Designing a nanobody against toxin RelE

The target is the bacterial toxin RelE: MTWTIKYTSTAKVQLRKLDRPVAARILDYMDQRVAILDDPRTLGKALSGNLGGLWRYRVGDCRVICEIQGTSVSILVVKIGNRREVYR

The starting binder is a nanobody, numbered sequentially along its chain: QVQLQESGGGLVQPGGSLRLSCAASGFTGSIYLAYWVRQAPGEGREWVSVIGWDDGSTYYADSVKGRFTIARDNVKNTLYLLMDSLKSDDTAVYYCAALVDDPELGVFVLHWGQGTQVTVSS

The predicted pose of the binder on its target:
């Protein structure tokens, strides 16, 4: 029915560096906009290069980098940050 | 299974008070961050308040600042929202959410309560 959004330890640390209202907005976007899609790739864009195979969502000034795990119907958030830092 | 159970909603007159509770159970890890949102009929969801579970830091939307207090009880794993000086504009379904450690999978997952209705009417 819906995708389960999971956050790595790295993503949690990165969420903690954000203003709490911004962090709450990201959490809400992932659960209320992305997780409810039949195909979560309907939003966001594919990444390439050393981040190849990952997917990116945009929430305000932040980027949310994910691994979409189709077999388990889950989306693993691996990195969160502004566009200058999240791709490193 | 992680479950969030909300309670404390109801009908109240303007100027009145309510205390919402959100009891979290069914996990062995820890809560990292918890928050309240609300949704009035025909409206989008509005973020209300958030608390950092480990350090107790609190933040409020401008619309509720000075009237609402978020709190948590680390022993009972319960989130609270103390609502004072209630106005008709506060009428909404209130939802709690918590980002909880899943130690079996080594990840954190956001969980939601079922919502509790708050109605402010004379």
């Amino acid at each position: 029915m819906t995708w389960t959004i999971k956050y790595t330890s790295t993503a949690k640390v990165q969420l903690r560096k954000l203003d709490r209202p911004v962090a709450a907005r990201i959490l809400d976007y992932m659960d209320q906009r992305v997780a409810i899609l039949d195909d979560p790739r309907t939003l966001g864009k594919a990444l390439s290069g050393n981040l190849g195979g990952l997917w990116r969502y945009r929430v305000g000034d932040c980027r949310v980098i994910c691994e979409i795990q189709g077999t388990s119907v889950s989306i693993l958030v691996v990195k969160i940050g502004n566009r200058r830092e999240v791709y490193r | 299974q992680v479950q969030l159970q909300e309670s404390g909603g109801g009908l109240v007159q303007p100027g009145g008070s309510l205390r919402l509770s959100c009891a979290a159970s069914g996990f062995t890890g820890s809560i990292y961050l918890a928050y309240w949102v609300r949704q009035a009929p025909g409206e989008g969801r509005e973020w209300v308040s958030v608390i950092g579970w480990d350090d107790g830091s609190t933040y409020y939307a401008d619309s509720v600042k000075g009237r609402f207090t978020i709190a948590r009880d680390n022993v009972k794993n319960t989130l609270y929202l103390l609502m004072d000086s209630l106005k008709s504009d506060d009428t909404a379904v209130y939802y709690c959410a918590a980002l909880v450690d899943d130690p079996e999978l080594g990840v954190f997952v956001l969980h939601w309560g079922q919502g509790t209705q708050v109605t402010v009417s004379s």

Nothing here has been tested in an assay; all structures and effects on binding are a model's predictions.

1. Is the variant with V to L at position 50 expected to keep, gain or lose binding to RelE? Result: likely to lose binding. In the binder's CDR2, V50 rests against RelE's R20. The longer leucine keeps that contact and also reaches the target's A24, but binder residue S57 loses its hydrogen bond to R20. The extra bulk may disturb the fit around this arginine. The starting design remains the current lead.

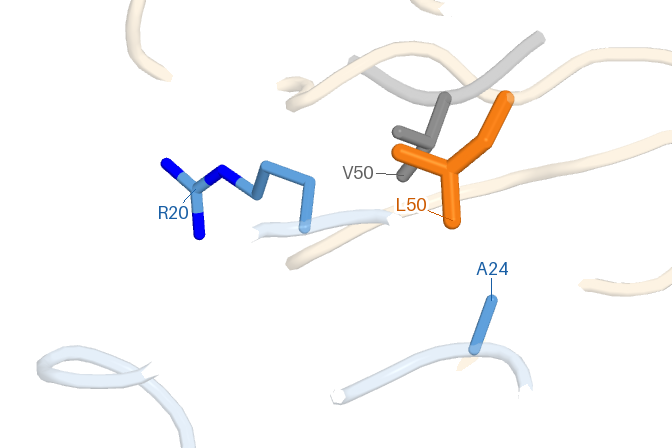
V to L at position 50 beside RelE's R20 and A24, with the old side chain in gray, the new one in orange and target residues in blue. Each close-up shows one of several predicted models, with close polar atoms joined by dashes; some don't hold up in repeat predictions, and the text doesn't count them.

2. Is predicted binding diminished by Y to L at position 32 together with V to L at position 107? Result: yes, diminished. In CDR1, L32 lies against RelE's K12 and R16, as the tyrosine does. In CDR3, L107 keeps the valine's contact with the target's K6 but trades Y7 for T8. That shift may be costly, though the two mutations cannot be judged separately here. Neither is kept.

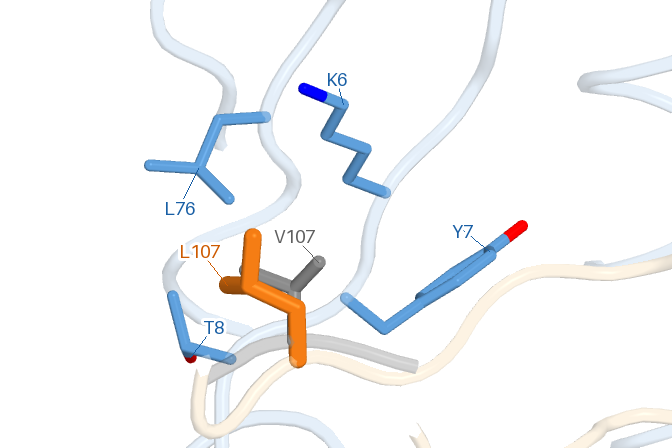
V to L at position 107, with RelE's K6, Y7, T8 and L76.

3. Does D to G at position 55 weaken or strengthen predicted binding? Result: it weakens it. The binder's D55, in CDR2, forms a salt bridge with RelE's R20. Glycine has no side chain to pair with that positive charge and makes no lasting contact, and the hydrogen bond from the binder's S57 to R20 also disappears. Leaving the arginine with fewer partners probably explains the loss, and the aspartate stays.

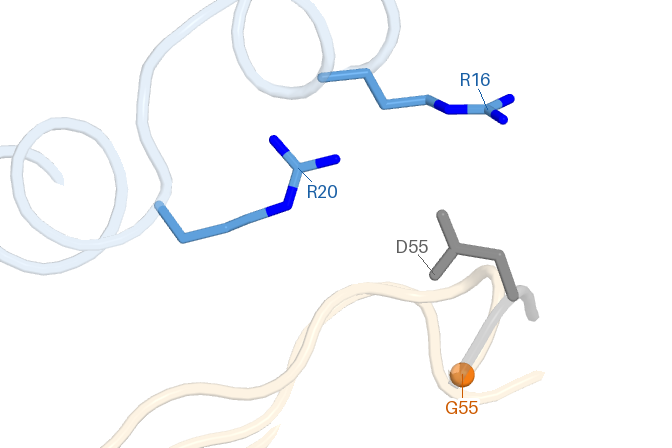
D to G at position 55, near RelE's R16 and R20.

4. Is the computed effect of Y to K at position 32 on affinity positive, negative or null? Result: strongly negative. The CDR1 tyrosine leans on RelE's K12 and R16, whose long side chains offer nonpolar stems beneath positive tips. With lysine, the model cannot place the binder reliably. Repulsion between like charges is a plausible cause, and the mutation is dropped.

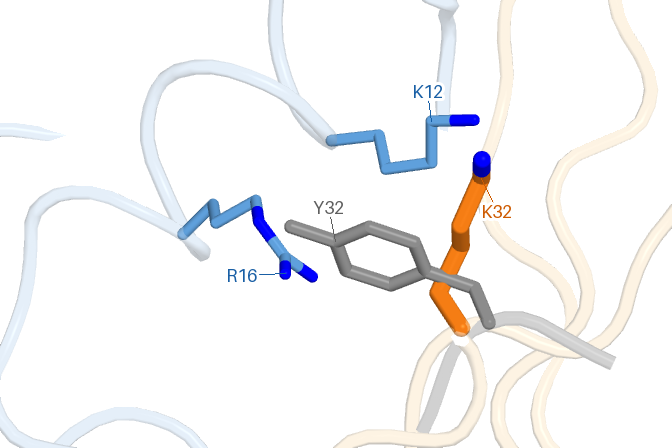
Y to K at position 32, laid onto the earlier design's pose, with RelE's K12 and R16.

5. What is the verdict on L to F at position 110: a help, a hindrance or neither for predicted binding? Result: a hindrance. L110, in CDR3, touches L27 and D31 on a RelE helix. Phenylalanine keeps only the D31 contact, which suggests that a flat ring fits against the target's L27 less well than a branched side chain does. The current lead is unchanged.

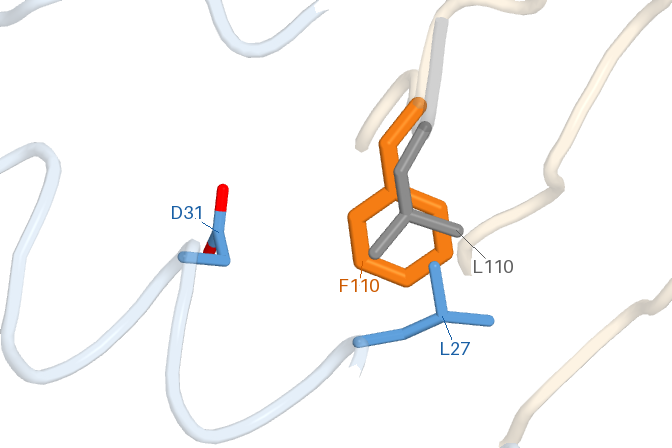
L to F at position 110, with RelE's L27 and D31.

6. Should we expect the variant with L to H at position 110 to keep, gain or lose binding? Result: likely to lose a great deal. In place of the leucine's contacts with RelE's L27 and D31, there is no dependable binding arrangement at all. Histidine is both ring-shaped and polar, so with the phenylalanine result this suggests that the site prefers leucine's shape and its nonpolar character. L110 stays.

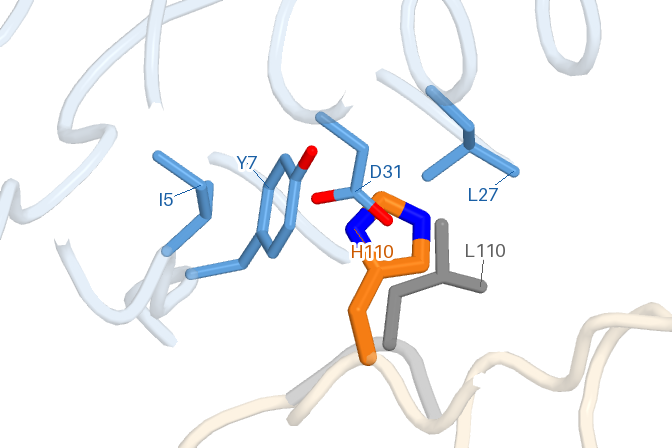
L to H at position 110, among RelE's I5, Y7, L27 and D31.

7. Is modelled binding diminished by F to D at position 108? Result: yes, greatly diminished. In CDR3, F108 makes a backbone-to-backbone hydrogen bond with Y7 on a RelE strand and lies against the target's Y7, T8 and K12. The aspartate variant yields no trustworthy complex. Although an acid might seem a good partner for K12, the broad surface of a ring appears to matter more. The variant is set aside.

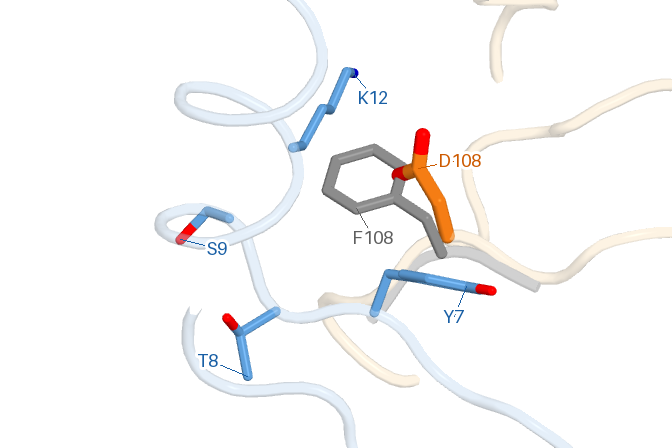
F to D at position 108, with RelE's Y7, T8, S9 and K12.

8. Do Y to N at position 32 and L to Y at position 33 together weaken or strengthen predicted binding? Result: they weaken it sharply. In the current lead's CDR1, Y32 covers RelE's K12 and R16, while L33 only grazes the target's R20 and L27. With both mutations, the binder's placement becomes uncertain. Asparagine may offer too little nonpolar surface, or the new tyrosine may crowd the interface. Neither is carried forward.

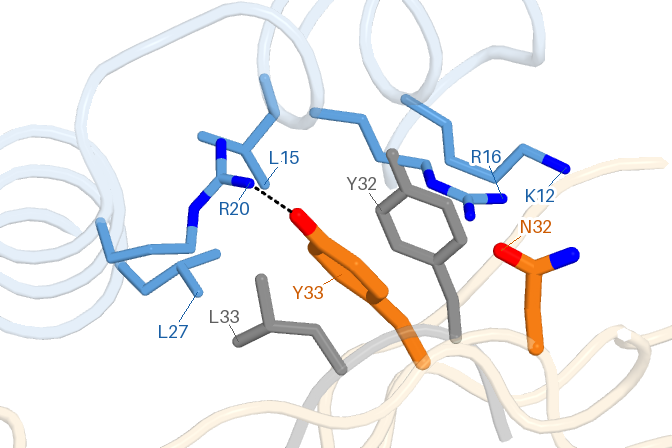
Y to N at position 32 and L to Y at position 33, with RelE's K12, L15, R16, R20 and L27.

9. Is the effect of L to E at position 105 on predicted affinity positive, negative or null? Result: positive. The CDR3 leucine hardly reaches RelE's K6, whereas glutamate forms a salt bridge with it, the likely source of the gain. The binder's S57 loses its hydrogen bond to the target's R20 here too, so that bond appears dispensable. This variant becomes the current lead.

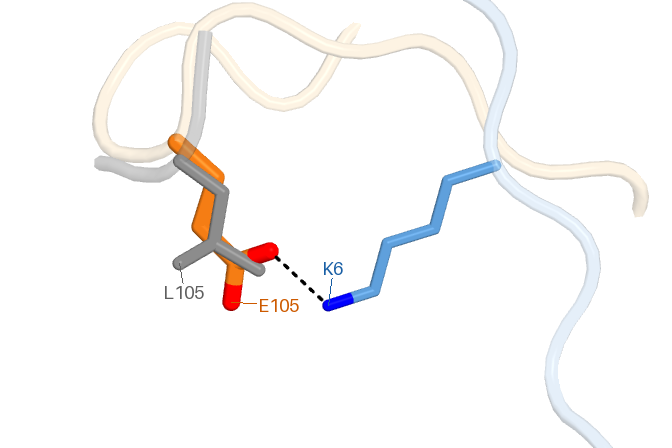
L to E at position 105, beside RelE's K6.

10. Is Y to L at position 59 a help, a hindrance or neither for modelled binding? Result: a major hindrance. In the current lead, this CDR2 tyrosine sits against RelE's R20 and P21. With leucine, the model finds no convincing way to seat the binder. Aromatic rings stack well against arginine and proline, and leucine probably cannot replace that flat face. The tyrosine is retained.

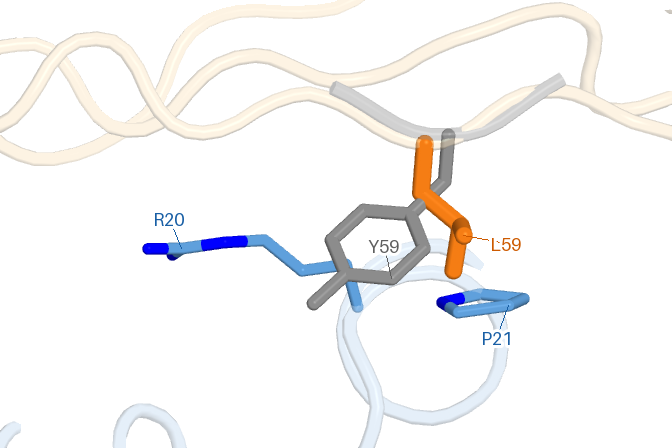
Y to L at position 59, with RelE's R20 and P21.

11. Is the variant with Y to T at position 35 expected to keep, gain or lose binding? Result: likely to lose heavily. Y35, in CDR1, reaches A24 and L27 on the RelE helix, while threonine, apparently too short, makes no stable contact. The binder's W47 picks up A24, but its L99 loses touch with L27, so this nonpolar patch seems less well covered overall. The current lead stands.

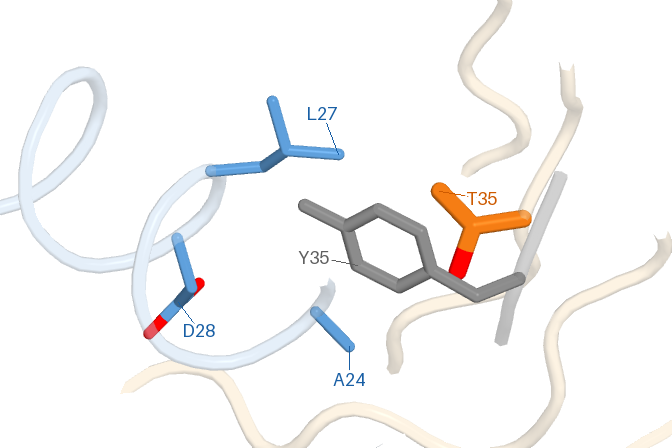
Y to T at position 35, with RelE's A24, L27 and D28.

12. Is predicted binding diminished by D to G at position 55, now that the binder carries E105? Result: yes, severely. Once again the CDR2 salt bridge to RelE's R20 vanishes, and glycine offers no steady contact in return. The charge pair at the target's K6 does not seem to substitute for this one, and D55 stays.

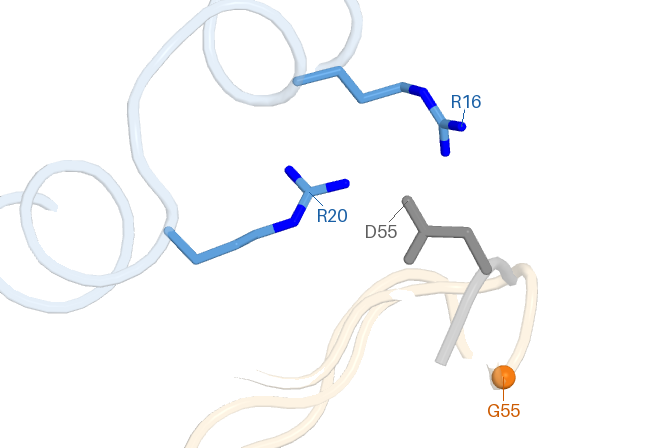
D to G at position 55, with RelE's R16 and R20.

13. Does V to Y at position 50, combined with E to W at position 105, weaken or strengthen computed binding? Result: it weakens it greatly. V50 in CDR2 fits against RelE's R20 and P21, and E105 in CDR3 pairs with the target's K6. The variant has no reliable modelled position on RelE. Tyrosine may be too bulky, as the earlier leucine at position 50 hints, and tryptophan cannot form the salt bridge. Either could be responsible, and both are discarded.

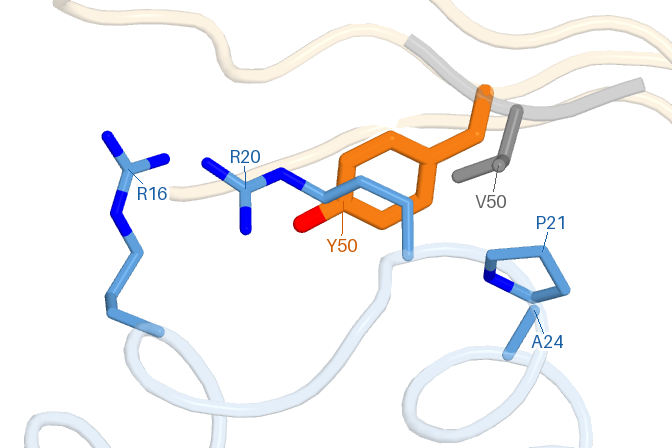
V to Y at position 50, with RelE's R16, R20, P21 and A24.

14. Is the joint effect of G to R at position 52 and D to L at position 54 on predicted affinity positive, negative or null? Result: strongly negative. In CDR2, G52 just brushes RelE's R20, and D54 forms salt bridges with the target's R16 and R20. The mutations add a positive charge and remove a negative one beside these arginines, and the model no longer settles on a complex. Charge mismatch is a likely reason, though neither mutation is tested alone. The current lead holds.

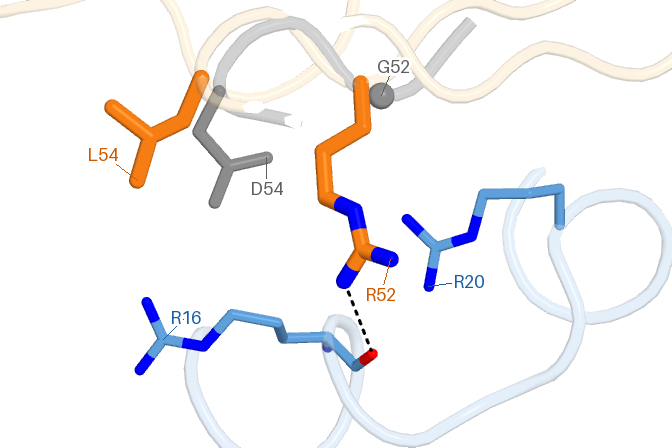
G to R at position 52 and D to L at position 54, with RelE's R16 and R20.

15. What is the verdict on Y to L at position 32 with L to F at position 99: a help, a hindrance or neither for predicted binding? Result: a help. L32 in CDR1 preserves the contacts with RelE's K12 and R16, while F99 in CDR3 keeps the target's Y7 and L27 and adds L15. Elsewhere, the binder's L33 meets RelE's R20, its F108 meets RelE's T8, and its Y35 exchanges contact with RelE's L27 for a hydrogen bond to D28. The binder's E105 loses its salt bridge to the target's K6. Fuller filling of the nonpolar patch by F99 is a reasonable explanation, but no variant isolates it. Both mutations enter the current lead.

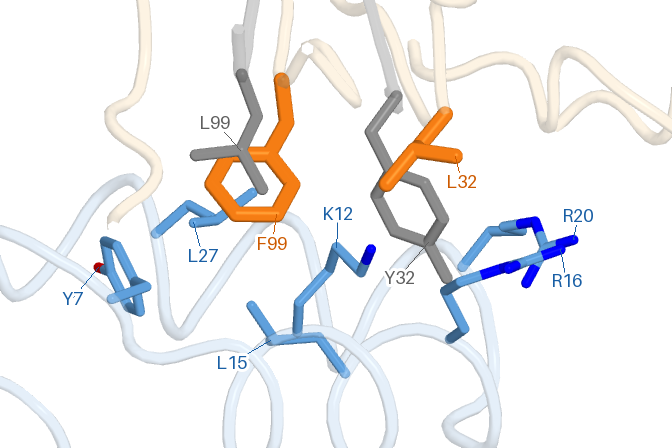
L to F at position 99 and Y to L at position 32, with RelE's Y7, K12, L15, R16, R20 and L27.

16. Should we expect F to W at position 108 to keep, gain or lose binding? Result: likely to gain binding. The CDR3 tryptophan retains the backbone hydrogen bond to RelE's Y7 and the contact with K12, but no longer lies against Y7, T8 or S9. Meanwhile, the binder's D54 settles against the target's R16, its D55 gains a salt bridge to R16, and its L33 moves from RelE's R20 to L27. The ring's own contacts do not explain the gain, which may come from these wider adjustments. W108 joins the current lead.

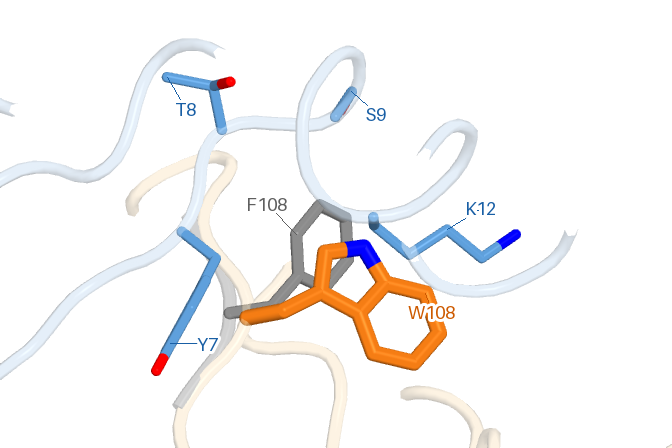
F to W at position 108, with RelE's Y7, T8, S9 and K12.

17. Is predicted binding diminished by Y to F at position 59? Result: no, it is about the same. Phenylalanine makes the same CDR2 contacts with RelE's R20 and P21. Set beside the large loss with leucine, this suggests that the ring matters and the hydroxyl adds little. With no clear gain, the current lead keeps its tyrosine.

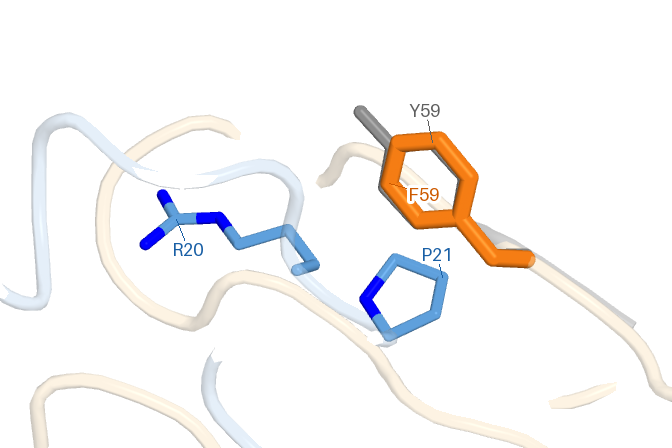
Y to F at position 59, with RelE's R20 and P21.

The best design overall carries Y to L at position 32, L to F at position 99, L to E at position 105 and F to W at position 108. It is predicted to bind far better than the start, and its confidently modelled interface once again includes the salt bridge between the binder's E105 and RelE's K6.

Its sequence is: QVQLQESGGGLVQPGGSLRLSCAASGFTGSILLAYWVRQAPGEGREWVSVIGWDDGSTYYADSVKGRFTIARDNVKNTLYLLMDSLKSDDTAVYYCAAFVDDPEEGVWVLHWGQGTQVTVSS

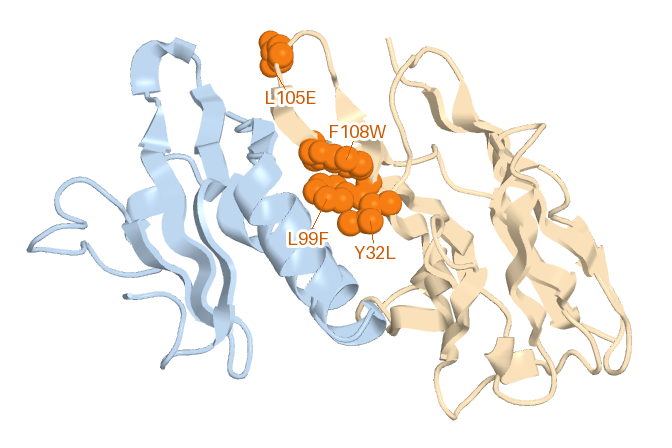
The whole final complex, with RelE in pale blue, the binder in pale orange and the side chains that differ from the start as orange spheres.

So what does RelE want from a binder? The predictions favor acidic side chains facing several of its basic residues: the binder's D54 and D55 against the target's R16 and R20, and E105 against the target's K6. Charge alone is not enough, however. Binder position 108, which touches RelE's K12 and bonds to the backbone of Y7, does best with a large aromatic ring. Position 59 favors a ring against the target's R20 and P21, and position 32 accommodates tyrosine or, alongside F99, leucine against the target's K12 and R16.

Around RelE's L27, the predictions favor well-fitted nonpolar surface, supplied in the final binder by L33, F99 and L110. Next to these, the binder's Y35 and framework W112 offer hydrogen bonds to the target's D28 and D31, respectively, while a compact valine suits position 50.

The predictions argue against adding positive charge near RelE's K12, R16 and R20, removing the CDR2 acids, or giving up the aromatic rings at binder positions 35, 59 and 108. They also disfavor enlarging the side chain at position 50 or replacing the leucine at position 110 with a ring.